Nanobody variants against a zinc ribbon domain protein from Eubacteriales

Target sequence: MPNWAFGIVEVSGTKTEIESFIGRFISDDDPPTIAGKRYFARSFLNEERQTCIDEAMKTCECFADDALVSCSFPVQFAWSAYSCMVEGYPQHHAEACLTLGDACVEDHVSVKVRTSETGLCFEECITCDLNGNIDYEEHDLSKFKCSKCGEVTHLSSFEDPDEQECPNCGEAGLESYTEE

Starting nanobody, numbered sequentially along the chain: QVQLQESGGGLVQAGGSLRLSCAASGRTSSIGGMGWYRQAPGKEREFVATILWSDLIDYADSVKGRFTISRDNAKNTVYLQMNSLKPEDTAVYYCAAFPLGFVVLLDDMKYYDYWGQGTQVTVSS

Backbone model:
Amino acid sequence: MPNWAFGIVEVSGTKTEIESFIGRFISDDDPPTIAGKRYFARSFLNEERQTCIDEAMKTCECFADDALVSCSFPVQFAWSAYSCMVEGYPQHHAEACLTLGDACVEDHVSVKVRTSETGLCFEECITCDLNGNIDYEEHDLSKFKCSKCGEVTHLSSFEDPDEQECPNCGEAGLESYTEE
Amino acid sequence: QVQLQESGGGLVQAGGSLRLSCAASGRTSSIGGMGWYRQAPGKEREFVATILWSDLIDYADSVKGRFTISRDNAKNTVYLQMNSLKPEDTAVYYCAAFPLGFVVLLDDMKYYDYWGQGTQVTVSS
């Protein structure tokens, strides 16, 4: 079992451009390919994530083809979003993989990916513009302590501690925590 | 919870310029995009411009080429530079934002959950 990197993909562009980009994330096969080349390893859809993608596509059906849209959906990646989307796990593949940069240029979309990986406790943020320019940031997850029971947990910078419940006792009240 | 605060409105002669600012505070990491709507007396609120985190921008046809939206991520602030102002640009200008979300059509007001109190722009002939 890999350490899972869970998070959100946000894609923006016209309806038609987004439909084309999202179509690459729907595959029964691991990893998805086009014309014998891999795009990027989006290996692990589950029923919930597939349902979110299907609902997004259905919502978009009534938009004009050139309507500007922002769409987001949950994702998971084995180990690291950067390894899956940008590098394509070169140590596991004998042939070239298309990168997120290639996909953004081909479909003419901008993409942002934010994930957290709680095994090694890091978060990633990847952005790709419609010219294929990648920006990447990686940070350690921040620690929080439950004010009620003292349980220590990790949150990404894109999670709101005020909206989180303690995983041990279920109460609100996560406070920033730094070991001395 | 997100709070939006506009500034920069005022009175200007036709052909002049104004720059509006909107500062976001609170849970700003949940914002997917920010933009501007306007409402003239007796009319419905209408879309002006929106900018995403990705710098994707949408403008209403009526302001294209005259208005420029931009953002400063370090300050969670968006700006609307309004040039070549016309009397028909007279309105209350509202900053608006939508959360990170499922599907958002950028020029449709119903997707915008957060709104400022508005700032008056008056363009005299």

All structures and effects on binding described here are computed predictions, not measurements.

Trial 1. Problem: If you try Arg27→Asn and Phe98→Ile in the binder, what outcome do you anticipate? Solution: A large predicted decline. In the starting design, Arg27 forms a salt bridge with target Asp160, and Phe98 rests against target Ser70. The variant cannot be placed reliably, so its contacts are unknown, and neither mutation can be blamed alone.

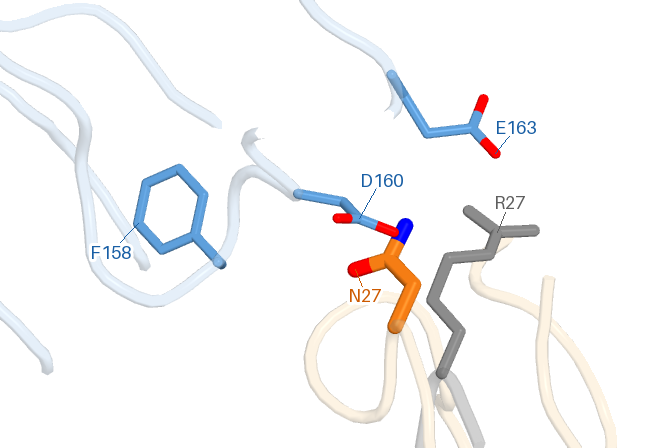
Arg27→Asn near target Phe158, Asp160 and Glu163, with the old side chain gray, the new one orange and target residues blue. Dashes in these pictures mark polar contacts in a single prediction; some don't hold up in repeat predictions, and the text doesn't count them.

Trial 2. Problem: What do you expect Leu56→Phe and Gly101→Ser to do to binding? Solution: They are predicted to strengthen it, and both carry forward. Leu56 touches only target Ser12, whereas the broader ring also reaches Gly13, Leu68 and Ser110. Ser101 retains a backbone hydrogen bond to target Ser72. The wider packing may help, but this trial does not separate the mutations.

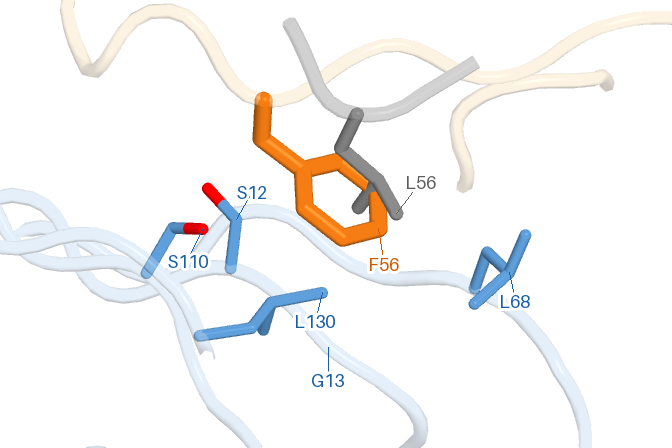
Leu56→Phe with target Ser12, Gly13, Leu68 and Ser110.

Trial 3. Problem: With Leu100→Pro and Ser101→Gly, does the binder hold on any differently? Solution: Yes, its modelled hold is weaker than that of the best design so far. Leu100 lies against target Glu10, which proline hardly reaches, while Gly101 still bonds to target Ser72. Proline's short, rigid ring may be the cause.

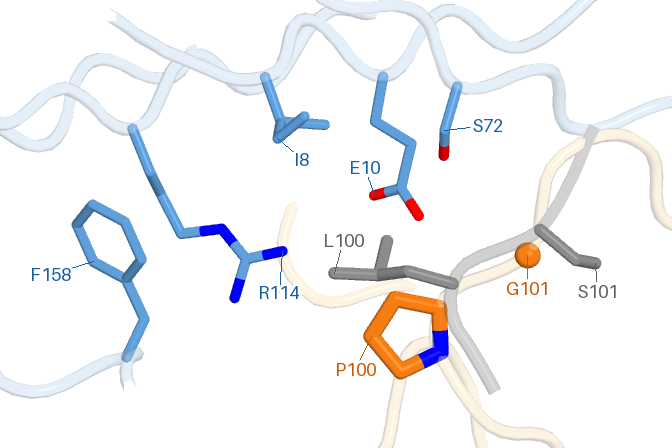
Leu100→Pro and Ser101→Gly with target Glu10, Ser72 and Arg114.

Trial 4. Problem: Phe102→Arg: keep or toss? Solution: Keep; predicted binding improves. Arginine gives up the ring's contact with target Cys52 but preserves the backbone pairing with target Ser72 and adds a hydrogen bond there. Binder Tyr111 also meets target Phe63. A long polar side chain may suit this site better than an aromatic one.

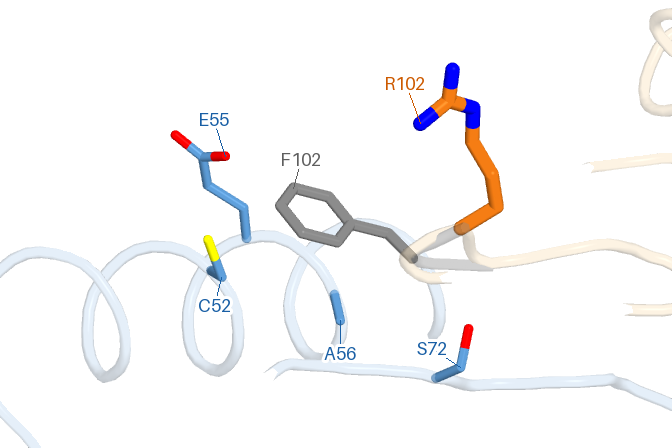
Phe102→Arg with target Cys52, Glu55, Ala56 and Ser72.

Trial 5. Problem: What outcome do you anticipate from Arg27→Asn, Leu100→Asn, Arg102→Tyr and Tyr111→Phe? Solution: A large computed decline. Position 27 trades salt bridges with target Asp160 and Glu163 for hydrogen bonds, and position 100 lets go of target Ile8 and Glu10. Tyr102 touches target Cys52, while Phe111 only grazes target Phe63. Lost charge pairing and lost packing could both contribute.

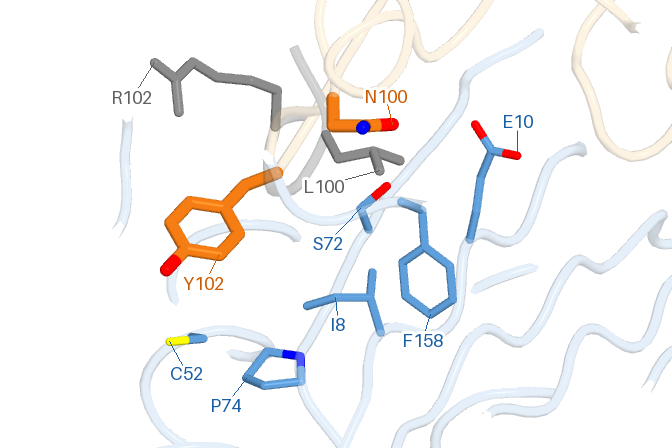
Arg102→Tyr and Leu100→Asn with target Ile8, Glu10, Cys52 and Ser72.

Trial 6. Problem: What, if anything, should Ser29→Arg and Tyr111→Phe do to binding strength? Solution: Essentially nothing is predicted to change, so neither is adopted. In CDR1, Arg29 bonds to the backbone of target Ser157 as serine does, adding some packing. Phe111 maintains contact with target Phe63, suggesting the tyrosine hydroxyl is dispensable.

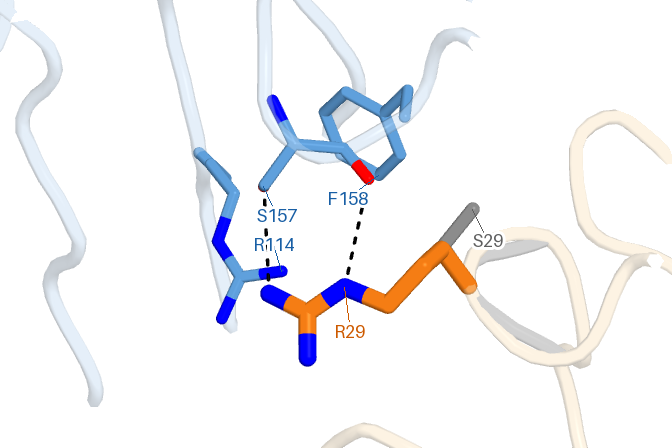
Ser29→Arg with target Arg114, Ser157 and Phe158.

Trial 7. Problem: If we swap in Phe56→Val, does the binder's grip change? Solution: Yes, it is expected to loosen greatly. This CDR2 position keeps target Ser12 but loses Gly13, Leu68 and Ser110, and binder Trp53 and Ser54 lose hydrogen bonds to target Glu10. Valine, short and branched near the backbone, probably fits poorly.

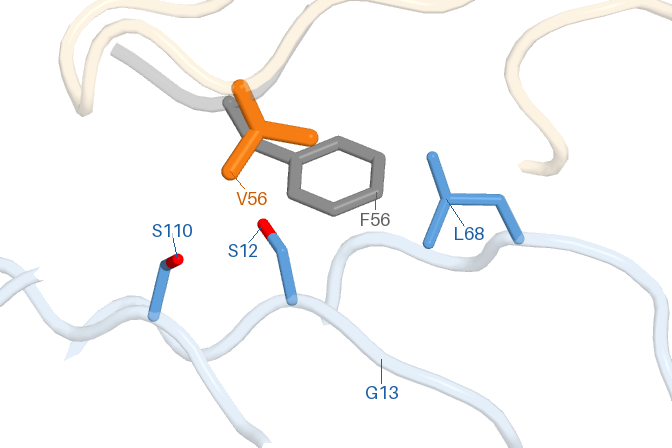
Phe56→Val with target Ser12, Gly13, Leu68 and Ser110.

Trial 8. Problem: Arg102→Ala: keep or toss? Solution: Toss; modelled binding worsens. Alanine makes the same backbone bonds to target Ser72, so local contacts do not explain the decline. The effect may be indirect, as binder Trp53 and Ser54 lose hydrogen bonds to target Glu10 and Ser12, respectively.

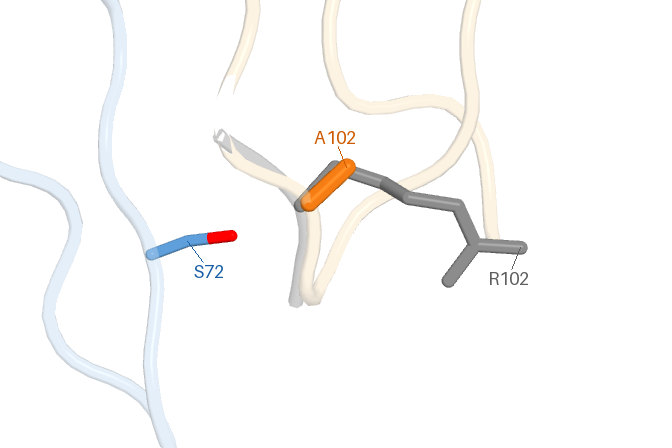
Arg102→Ala with target Ser72.

Trial 9. Problem: If you try Asp58→Tyr, what do you anticipate? Solution: Essentially no predicted change, and Asp58 stays. Either side chain leans on target Leu68 from CDR2. Binder Phe56 loses its own contact with that leucine, which may offset any benefit from the new ring.

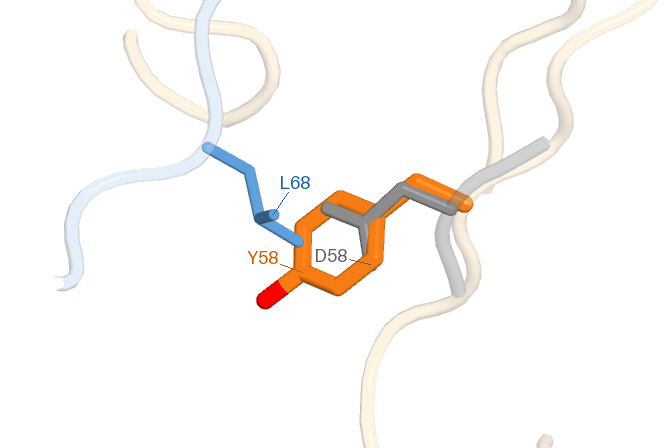
Asp58→Tyr with target Leu68.

Trial 10. Problem: What do you expect Val104→Leu to do to binding? Solution: It is predicted to weaken it sharply. Val104, in CDR3, pairs backbone to backbone with Ser70 in a target strand. Valine favors strand geometry, which leucine may support less well, but the variant yields no dependable structure to confirm this.

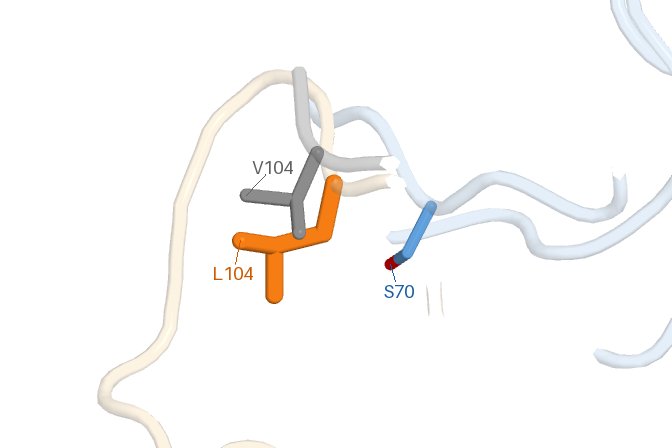
Val104→Leu with target Ser70.

Trial 11. Problem: With Ser54→Thr, Pro99→Leu, Ser101→Gly and Met109→Gln, does the binder hold on differently? Solution: Yes, its computed hold improves, making this the best design so far. Like serine, Thr54 bonds to target Glu10 and Ser12, and with its extra methyl group it also packs against Glu10. Binder Trp53 gains target Ile8. Gly101 keeps the bond to target Ser72, while positions 99 and 109 make no lasting contact before or after. Thr54 is a plausible contributor, but no mutation is isolated.

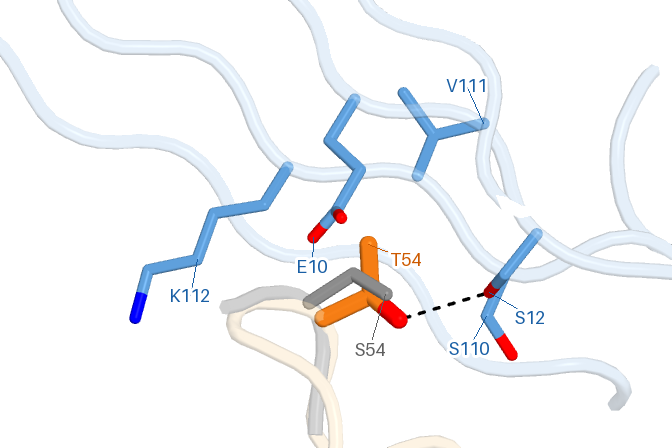
Ser54→Thr with target Glu10, Ser12, Ser110, Val111 and Lys112.

Trial 12. Problem: Leu100→Asn: keep or toss? Solution: Toss; predicted binding is far worse. Leucine covers target Ile8 and Glu10, whereas polar asparagine merely brushes the surface. New salt bridges from binder Arg27 to target Asp160 and Asp162 do not compensate, suggesting this strand needs a nonpolar partner.

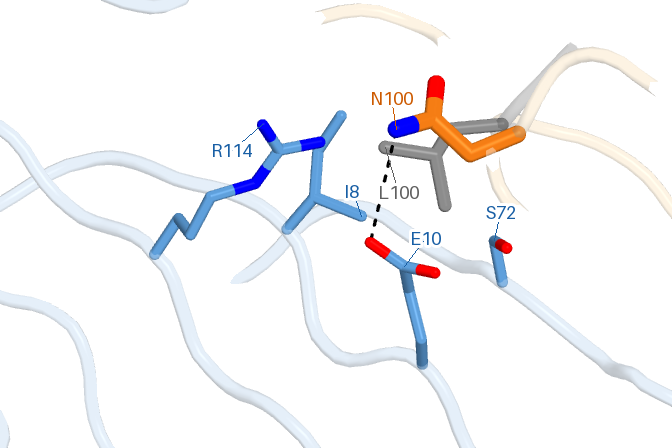
Leu100→Asn with target Ile8, Glu10, Ser72 and Arg114.

Trial 13. Problem: What outcome do you anticipate from Gly32→Ser, Leu52→Ser, Leu100→Ala and Arg102→Thr? Solution: A decline in modelled binding. Ser32 and Ser52 gain hydrogen bonds to target Glu10 and Ser12, and Thr102 retains those to target Ser72. However, Leu52's packing against target Ser70 disappears, as does Leu100's against target Ile8 and Glu10. The added polar bonds apparently cannot make up for the losses.

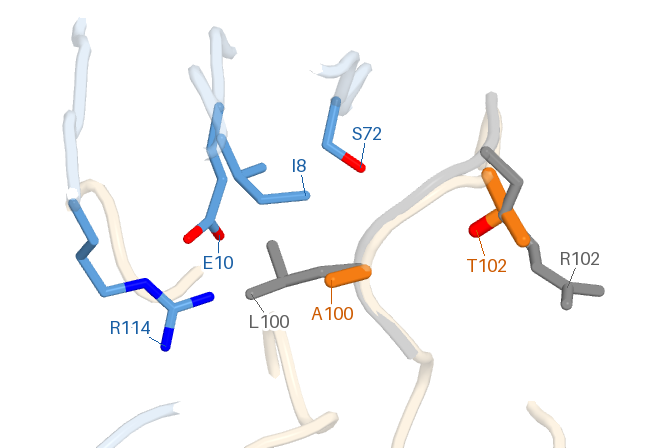
Arg102→Thr and Leu100→Ala with target Ile8, Glu10, Ser72 and Arg114.

Trial 14. Problem: What should Thr54→Arg do to binding strength? Solution: It is expected to weaken it greatly. Arginine forms a salt bridge with target Asp135 but abandons threonine's contacts with target Glu10, Ser12 and Ser110 through Lys112. It is probably too bulky for this close-fitting site.

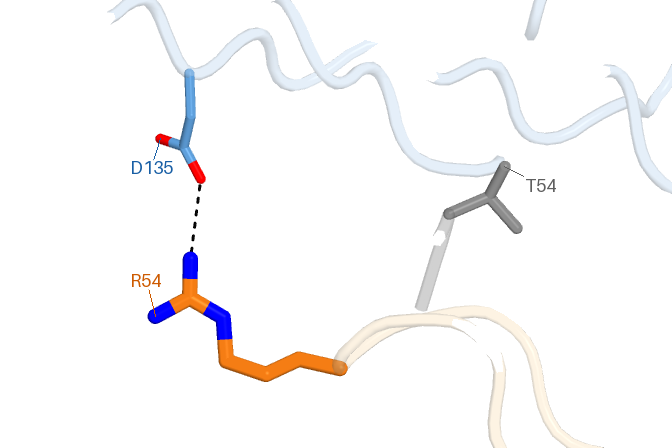
Thr54→Arg with target Asp135, the old binder overlaid on the new pose.

Trial 15. Problem: If we swap in Phe56→Leu, does the binder's hold change? Solution: Not really; it is predicted to be about the same, and Phe56 stays. Leucine keeps target Ser12 and loses Leu68. The ring thus seems unnecessary in this background, where it already lacks its earlier contacts with target Gly13 and Ser110.

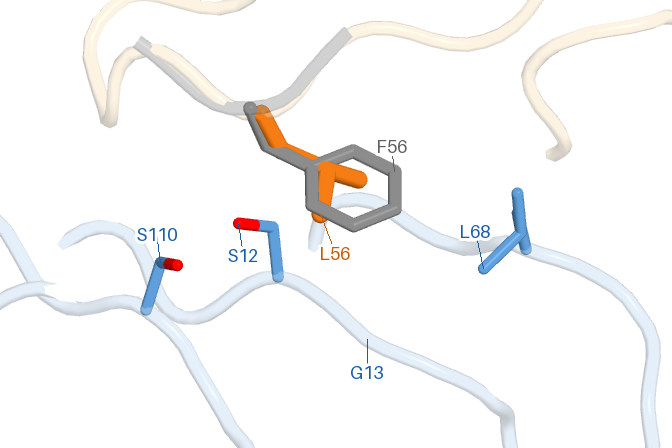
Phe56→Leu with target Ser12, Gly13, Leu68 and Ser110.

Trial 16. Problem: Leu106→Met: keep or toss? Solution: Either; computed binding is about equal, and Leu106 remains. Methionine loses contact with target Ser70 but preserves the backbone bond to target Leu68 and the packing against Leu68 and Val69, which seems sufficient.

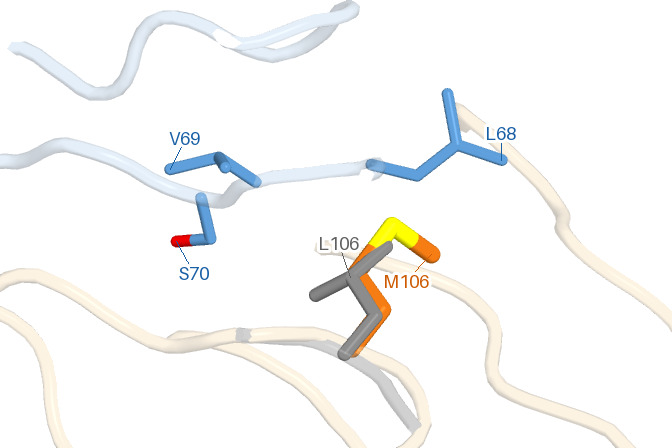
Leu106→Met with target Leu68, Val69 and Ser70.

The best design overall comes from trial 11 and is predicted to bind far better than the start. It carries Ser54→Thr, Leu56→Phe, Pro99→Leu, Phe102→Arg and Met109→Gln, with position 101 back at glycine.

Final sequence: QVQLQESGGGLVQAGGSLRLSCAASGRTSSIGGMGWYRQAPGKEREFVATILWTDFIDYADSVKGRFTISRDNAKNTVYLQMNSLKPEDTAVYYCAAFLLGRVVLLDDQKYYDYWGQGTQVTVSS

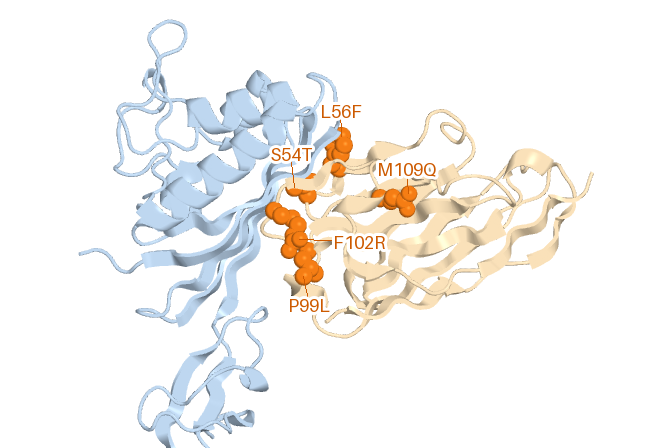
The final complex, with the target pale blue, the binder pale orange and side chains that differ from the start as orange spheres.

The predictions favor a binder whose CDR3 positions 102, 104 and 106 pair through their backbones with target Ser72, Ser70 and Leu68, while binder Val103, Leu105 and Tyr111 gather around target Phe63. Side chains matter even where the backbone does the bonding: arginine outperforms phenylalanine and alanine at 102, valine far outperforms leucine at 104, and 106 accepts leucine or methionine.

They also favor nonpolar cover of target Ile8 and Glu10 by binder Leu100 and Trp53, a small hydroxyl-bearing residue at binder position 54, and phenylalanine or leucine at 56. Binder Arg27 and Phe98 are worth retaining, though neither is tested alone, while positions 29 and 58 tolerate the replacements tried. The predictions argue against small or polar residues at 100, arginine at 54 and valine at 56, and against trading close packing for an extra hydrogen bond or salt bridge.